The target is a single-stranded DNA-binding protein from Nocardioidaceae, possibly one domain of it: MPIIICFEGRLATEPELIKTPNTDTSVCEAVVMVNHRKKAGEEWVDADATRYEIKAWKRRAEALAARTIGDSIVVIGHVETTSWETDNGTKRYRDTVVVDAIGQTLTT
The starting design is a nanobody, numbered here sequentially along its chain: QVQLQESGGGLVQAGGSLRLSCAASGNTISTLEMGWYRQAPGKEREFVAGIIGIYTKYADSVKGRFTISRDNAKNTVYLQMNSLKPEDTAVYYCAAERAVSGERYWGQGTQVTVSS

Backbone model:
């Protein structure tokens, strides 16, 4: 069962477009930050942002690559996890959101 | 493929200031998460500060004293270190990390020595 996720956020990195050496398949990678606010007494203040690593393929990769840092986007995707072992034997995990649909936020 | 070169280290008295620079090549820093780490003699390398876009993060031991910043036009990251203490003595390393792969690149390090 895939983990489906939907969020609105801002690009925190310039999208990096990469082409595979054996095909014309494009992949684009970026970080999206989702800002939050929380109530502190009578005021609303910023809370820690949520960081998502996103990856888009093919036409979606080219669409993402045309965006720039600070752009507001909506992402619908599914989570994929990779893992590896560091030199000292520590296992590391990385979750990536693979984009299924992406759009530009109309309101900001 | 990303190459990082630190500079700006040296000897400074406690309470003093230094600014470290990290010049990057092989990739624009705007596609990367950038950071500073340090390693004191006999200790493990520890996180100092990180920057991604407009977002910054600091180790508790340096909050309020150190400021990370970047200049995309010069492809350079800075660490402004104020109110230096002897315990800040370490080799300082610049680091870059790719968004998805998590591949991390290290500079050669620059020595910072804070005398009491």
């Amino acid at each position: 069962m895939p983990i489906i996720i939907c969020f609105e956020g801002r690009l925190a990195t310039e999208p990096e477009l990469i082409k595979t050496p054996n095909t014309d398949t494009s992949v684009c990678e970026a970080v999206v930050m989702v800002n939050h606010r929380k109530k502190a007494g009578e005021e609303w203040v910023d809370a820690d942002a949520t960081r998502y690593e996103i990856k888009a393929w093919k036409r979606r990769a080219e669409a993402l690559a045309a965006r720039t840092i600070g752009d507001s986007i909506v992402v619908i995707g599914h989570v994929e996890t990779t893992s590896w072992e560091t030199d000292n034997g520590t296992k590391r995990y990385r979750d990536t959101v693979v984009v299924d649909a992406i759009g530009q936020t109309l309101t900001t | 493929q990303v190459q990082l070169q630190e500079s700006g280290g040296g000897l400074v008295q406690a309470g003093g200031s230094l600014r470290l620079s990290c010049a990057a090549s092989g990739n624009t820093i705007s596609t990367l998460e950038m950071g500073w780490y340090r390693q004191a003699p006999g200790k493990e390398r520890e996180f100092v500060a990180g920057i991604i876009g407009i977002y910054t993060k600091y180790a508790d031991s340096v909050k309020g004293r150190f400021t990370i910043s970047r200049d995309n036009a010069k492809n350079t990251v800075y660490l402004q270190m104020n109110s230096l203490k002897p315990e800040d003595t370490a080799v300082y390393y610049c680091a870059a990390e790719r968004a998805v792969s998590g591949e991390r690149y290290w500079g050669q390090g620059t020595q910072v020595t804070v005398s009491s």
The structures are computed, and so is every effect on binding, which comes from a structure prediction model's scoring of the interface; nothing here was measured.

The first design carried I52V+S101T, in CDR2 and CDR3 of the binder. After I52V+S101T, the predicted affinity for the target was lower than the starting design's, so the start remained the baseline. I52 had sat against A12, T13 and V31 of the target, while S101 only grazed E29 and R94. Neither new side chain was placed reliably. Valine is shorter than isoleucine and probably filled the nonpolar patch around V31 less well, but this pair could not show which change did the harm.

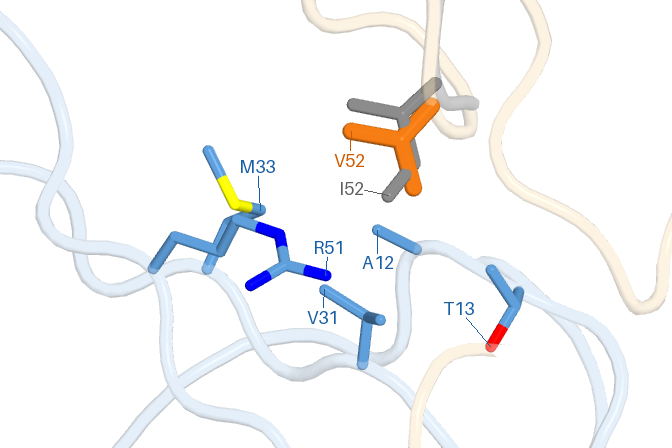
Binder change I52V in CDR2, with the old side chain in gray, the new one in orange and target residues A12, T13, V31, M33 and R51 in blue. In every panel, a dashed line is a polar contact in that particular model; some don't hold up in repeat predictions, and the text doesn't count them.

The next design tested E33D, in CDR1. Assessed with E33D, the binder was predicted to underperform the baseline, which stayed as it was. E33 had formed a salt bridge with the target's R51. Aspartate keeps the negative charge but is one carbon shorter, and the model gave no dependable position for it. The likely reason is reach: the charge was right, but the side chain may have been too short to hold the arginine as well.

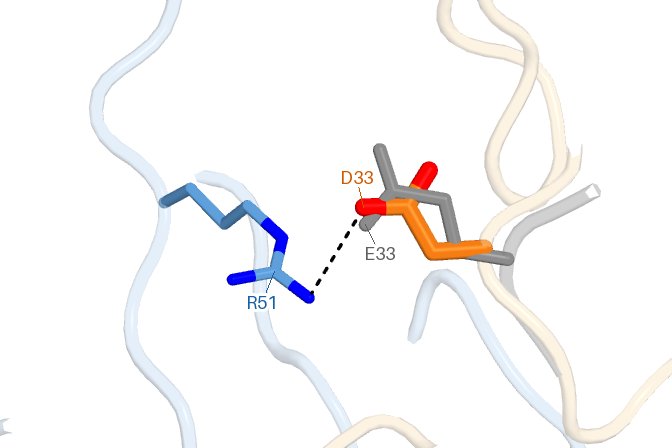
Binder change E33D in CDR1, facing R51 of the target.

V100L came next, near the tip of CDR3. When V100L was introduced into the baseline, predicted binding to the target was weakened, and valine was kept. V100 had packed on the target's E29 and T96. Leucine is also nonpolar and slightly larger, yet its placement was uncertain, so the contacts do not explain the loss. The result does suggest that a little more aliphatic bulk was not enough to improve this position.

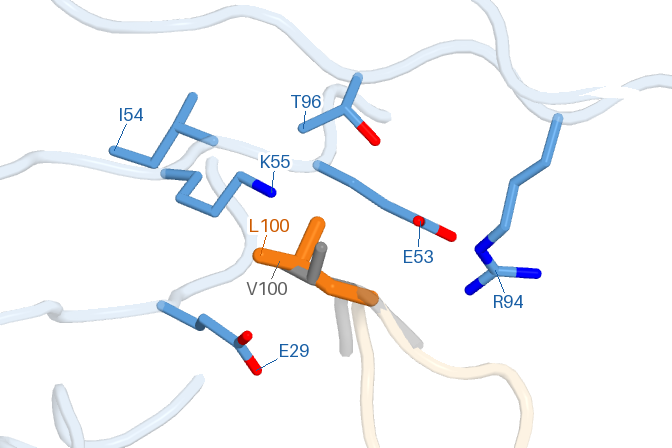
Binder change V100L in CDR3, near target residues E29, E53, I54, K55, R94 and T96.

S30T+V100F then paired a CDR1 change with another CDR3 change. Owing to S30T+V100F, the modelled complex strengthened, and both changes were carried into the new baseline. T30 kept the backbone-to-backbone hydrogen bond that S30 had made with E14 of the target. F100 reached much further than valine: it packed on E29, A30, E53, I54 and T96, and its backbone hydrogen-bonded to R94. Two older contacts disappeared, the salt bridge from the binder's E97 to R94 and the packing of A99 on A30. The broad aromatic ring plausibly outweighed them, although the two changes were not separated.

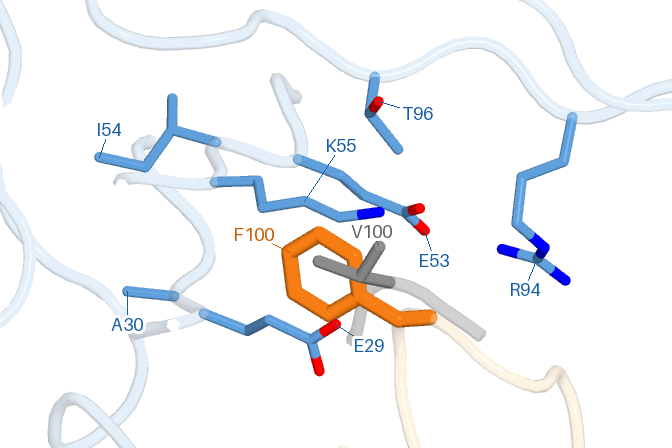
Binder change V100F in CDR3, among target residues E29, A30, E53, I54, K55, R94 and T96.

Y55E+F100H altered CDR2 and the new CDR3 phenylalanine together. Y55E+F100H was a predicted loss for binding, and the baseline kept Y55 and F100. Y55 had packed on the target's M33, N35 and A49 and hydrogen-bonded to N35, while F100 held the wide contact just described. Neither replacement had a trustworthy pose. Both are more polar than what they replaced, which may have cost nonpolar contact at either site, but the share of each is unknown.

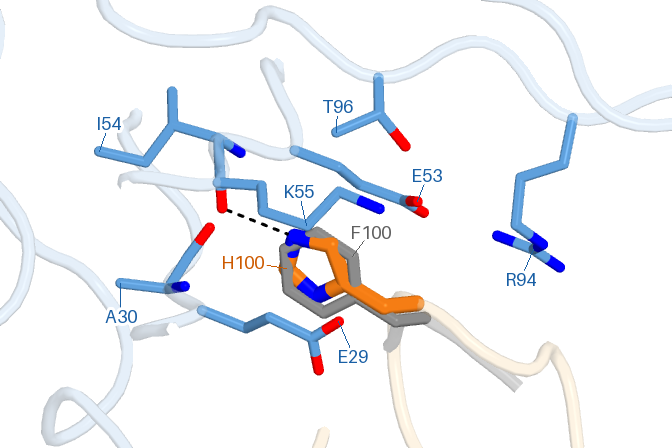
Binder change F100H in CDR3, near target residues E29, A30, E53, I54, K55, R94 and T96.

Y55Q+A99Y came next, again combining CDR2 with CDR3. In the Y55Q+A99Y variant, the predicted interaction with the target was weakened by a large margin, and the baseline did not move. Glutamine can still hydrogen-bond but lacks the aromatic ring that Y55 had laid on M33, N35 and A49. A99 had offered a backbone hydrogen bond to the target's R94, and tyrosine put a far bulkier side chain there. Neither new residue was positioned with confidence, so the blame cannot be divided.

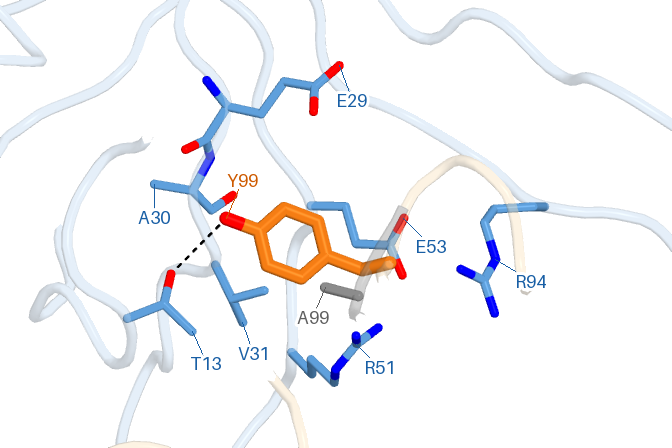
Binder change A99Y in CDR3, near target residues T13, E29, A30, V31, R51, E53 and R94.

F100L tested leucine at position 100 again, this time in place of phenylalanine. After F100L, the predicted affinity for the target was lower, and F100 stayed in the baseline. The phenylalanine had covered E29, A30, E53, I54 and T96 of the target; leucine's own contacts could not be read reliably. Leucine is nonpolar but has no ring, so the loss fits the idea that this site favors a broad, flat side chain over simple greasiness.

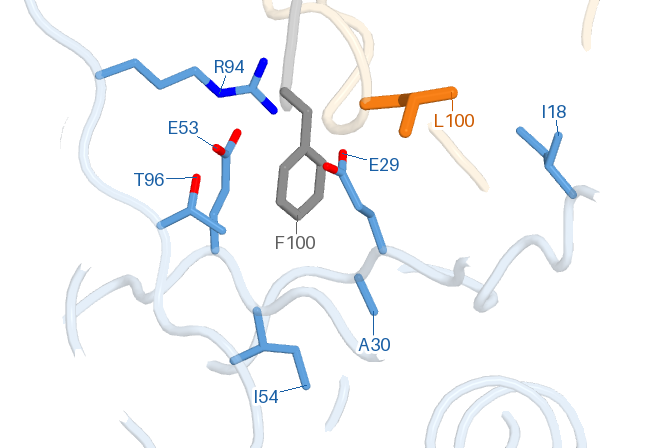
Binder change F100L in CDR3, near target residues I18, E29, A30, E53, I54, R94 and T96.

I52M returned to the CDR2 isoleucine. Assessed with I52M, the binder was predicted to underperform the baseline, which therefore kept I52. The old side chain had packed on the target's A12, T13 and V31, and the pose of methionine was unclear. Methionine is nonpolar too, but longer and more flexible, so it may have settled less firmly against this small patch than the compact, branched isoleucine.

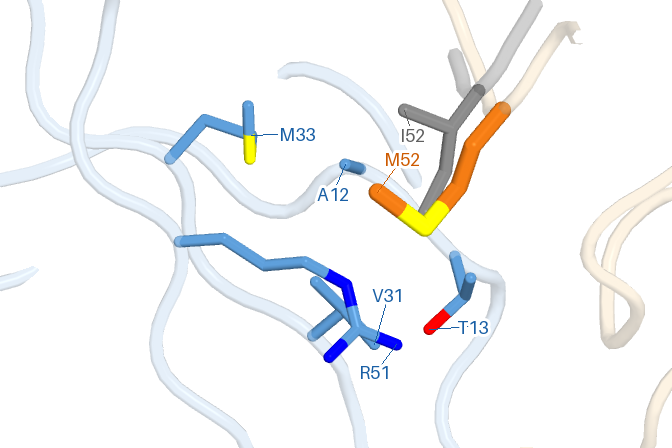
Binder change I52M in CDR2, near target residues A12, T13, V31, M33 and R51.

Y55K changed the CDR2 tyrosine on its own. When Y55K was introduced into the baseline, predicted binding to the target was weakened severely, and Y55 was retained. The tyrosine had combined packing on M33, N35 and A49 with a hydrogen bond to the target's N35. Lysine, whose placement was not dependable, has a flexible charged chain instead of a ring. Losing the aromatic surface is the simplest explanation.

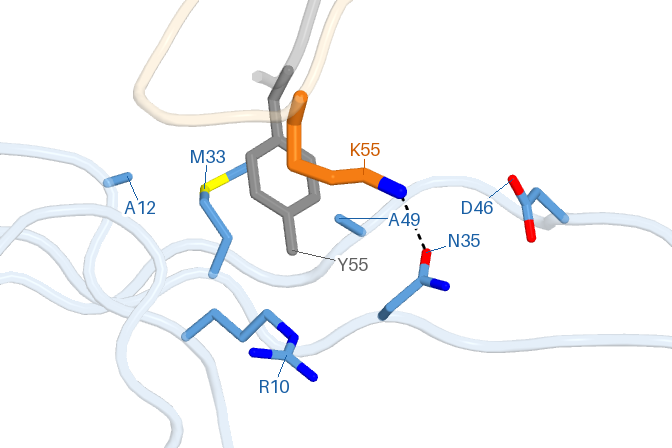
Binder change Y55K in CDR2, near target residues R10, A12, M33, N35, D46 and A49.

Y55W put a different aromatic residue at the same position. Owing to Y55W, the modelled complex strengthened, and tryptophan entered the baseline. W55 kept the packing on the target's M33 and N35 and the hydrogen bond to N35. It gave up A49 but gained contact with R10 and A12. The larger ring system probably accounts for the gain, since it spread over more of this surface without giving up the polar contact.

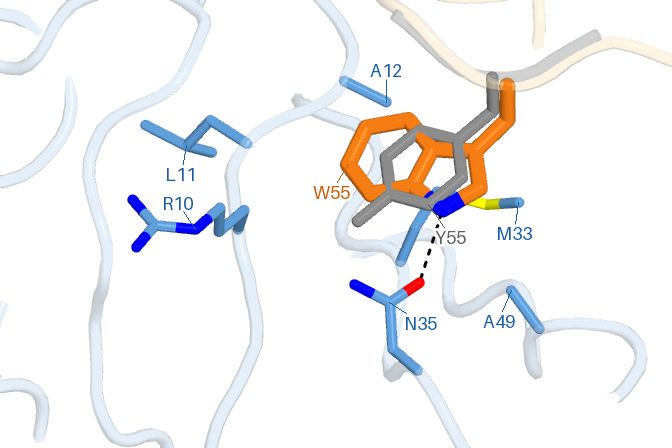
Binder change Y55W in CDR2, among target residues R10, L11, A12, M33, N35 and A49.

S101T, first seen alongside I52V, was now tried alone in CDR3. S101T was a predicted gain for binding and joined the baseline. Its direct contact hardly changed: serine and threonine alike only brushed the target's R94. Elsewhere, the backbone of F100 gained a hydrogen bond to E53, while the binder's R98 lost its salt bridge with E16. These shifts do not clearly explain the improvement. The result does make I52V the likelier source of the earlier loss, though the surrounding sequence had changed in the meantime.

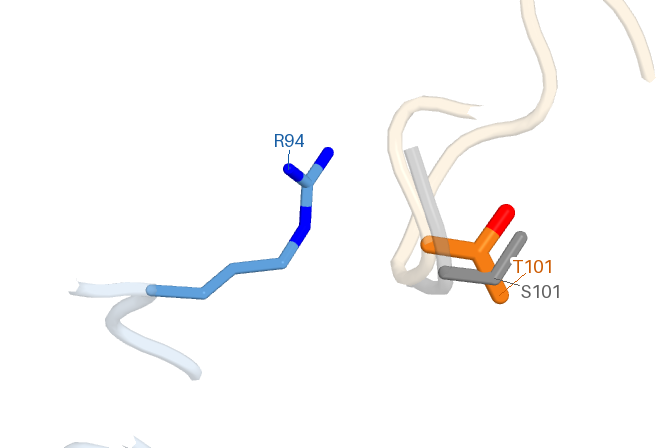
Binder change S101T in CDR3, beside R94 of the target.

E33W+R98N replaced two charged binder residues, one in CDR1 and one in CDR3. In the E33W+R98N variant, the predicted interaction with the target was weakened greatly, and the baseline kept E33 and R98. E33 had been paired with the target's R51, whereas R98 by then made only slight contact with R94. Neither new side chain had a reliable pose. Tryptophan cannot supply the negative charge that R51 had been matched with, which probably mattered, but the pair leaves the part played by R98N open.

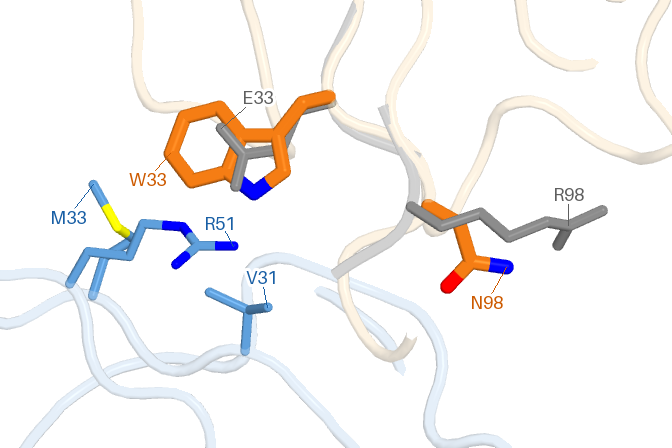
Binder changes E33W and R98N laid onto the earlier design's pose, with target residues V31, M33 and R51.

A99P changed the residue just before F100. After A99P, the predicted affinity for the target was higher, and proline became part of the baseline. A99 had made only light contact with the target's V31, R51, E53 and R94; P99 packed properly on V31. A modestly larger nonpolar side chain suits a valine neighbor, and that is the likely source of the gain.

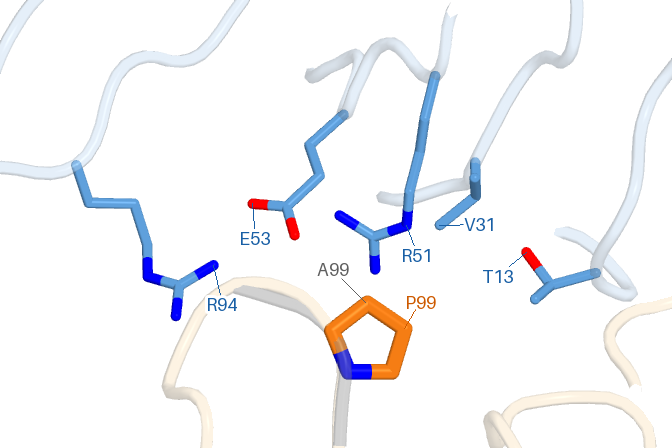
Binder change A99P in CDR3, near target residues T13, V31, R51, E53 and R94.

F100Y added a single hydroxyl to the CDR3 ring. Assessed with F100Y, the binder was predicted to fall far short of the baseline, so F100 stayed. Y100 still touched E29 and T96 and gained packing and a hydrogen bond with the target's K55, but it lost A30, E53 and I54. Its backbone kept the hydrogen bond to R94 and lost the one to E53. The polar hydroxyl seems to have favored K55 at the expense of the nonpolar contacts.

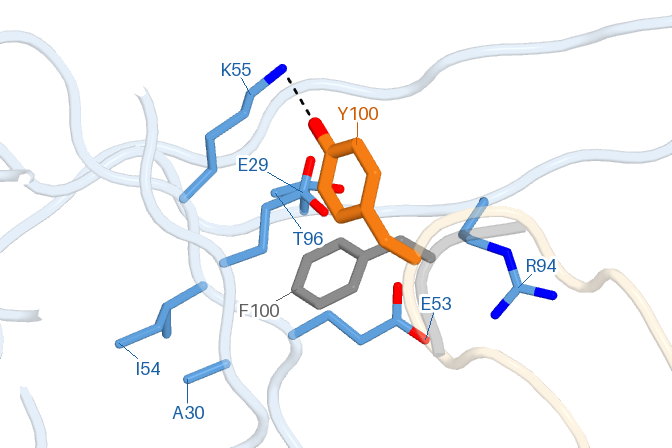
Binder change F100Y in CDR3, among target residues E29, A30, E53, I54, K55, R94 and T96.

F100Y+G102S paired that tyrosine with a small polar residue further along CDR3. When F100Y+G102S was introduced into the baseline, predicted binding to the target was again much weakened, and neither change was kept. Y100 packed on E29, K55 and T96 as before, but now without a backbone hydrogen bond to either E53 or R94. S102 merely skimmed W84 and R94. The binder's R98 recovered its salt bridge with the target's E16, which evidently did not make up for the rest. With F100Y already costly alone, the effect of G102S remains unclear.

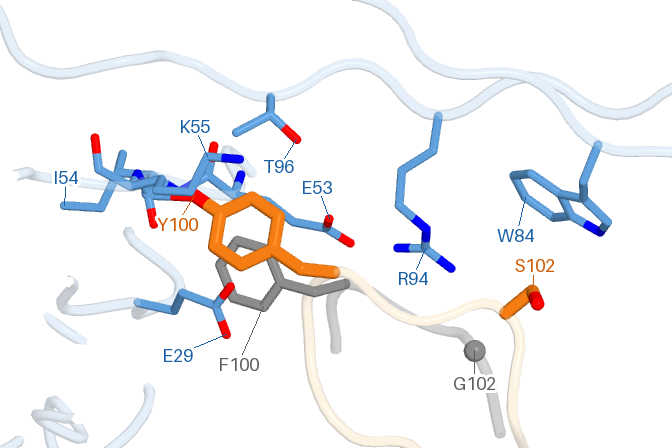
Binder changes F100Y and G102S in CDR3, near target residues E29, E53, I54, K55, W84, R94 and T96.

F100M offered a long, flexible nonpolar side chain at position 100. Owing to F100M, the modelled complex weakened, and the baseline kept its phenylalanine. M100 still packed on the target's E29, A30 and E53 but lost I54 and T96. Its backbone held on to R94 but not E53, while the backbone of P99 gained a hydrogen bond to R94. Methionine probably covered less of the surface than the aromatic ring.

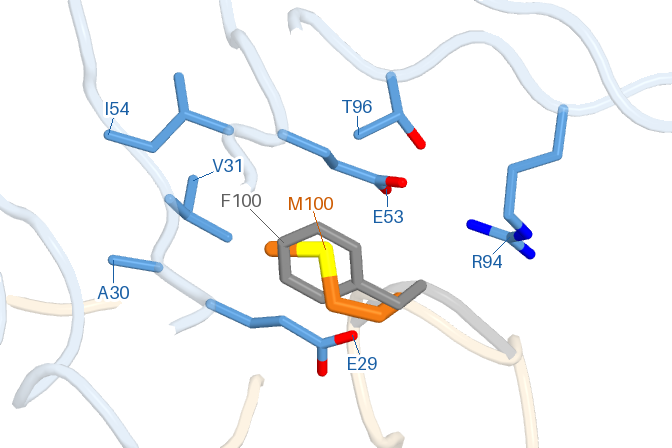
Binder change F100M in CDR3, among target residues E29, A30, V31, E53, I54, R94 and T96.

The best design overall was therefore the one reached with A99P, carrying S30T, Y55W, A99P, V100F and S101T. It was predicted to bind far better than the start, with moderate confidence in its modelled interface: QVQLQESGGGLVQAGGSLRLSCAASGNTITTLEMGWYRQAPGKEREFVAGIIGIWTKYADSVKGRFTISRDNAKNTVYLQMNSLKPEDTAVYYCAAERPFTGERYWGQGTQVTVSS

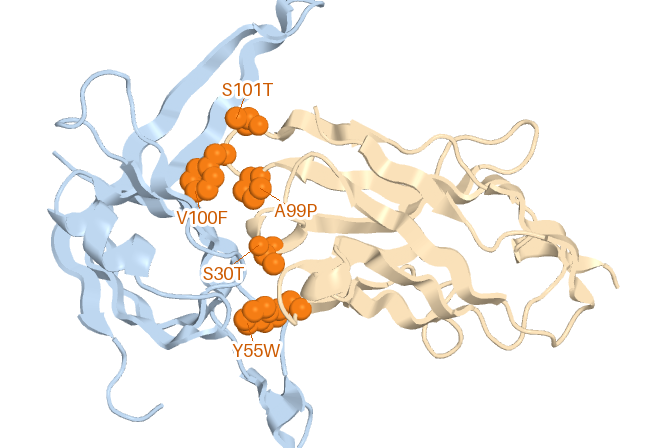
The whole final complex, with the target in pale blue, the binder in pale orange and the side chains that differ from the start as orange spheres.

For this target, the predictions favor a binder built around two aromatic anchors. Position 100 wants phenylalanine, which spans E29, A30, E53, I54 and T96; leucine, methionine and tyrosine all fell short of it, so neither aliphatic bulk nor an added hydroxyl is a good substitute. Position 55 wants a large aromatic that also hydrogen-bonds to N35, with tryptophan ahead of tyrosine. Lysine there was very costly, and glutamate and glutamine appeared only in losing pairs.

Around these anchors, position 33 should keep glutamate opposite R51, since even the shorter aspartate was worse. Position 52 should keep isoleucine against A12, T13 and V31; methionine was worse, and valine probably was too. Proline at 99 adds contact with V31, while tyrosine there was tested only in a poor pair. Threonine at 101 is favored for reasons the contacts leave unclear. T30 and G53 contribute backbone hydrogen bonds to E14 and A12, and T31 packs on E14 and E16; the separate value of S30T is unknown, and T31 and G53 were never varied. The salt bridges that E97 and R98 made in the start are absent from the best model, so they look less important than keeping the aromatic and nonpolar contacts intact.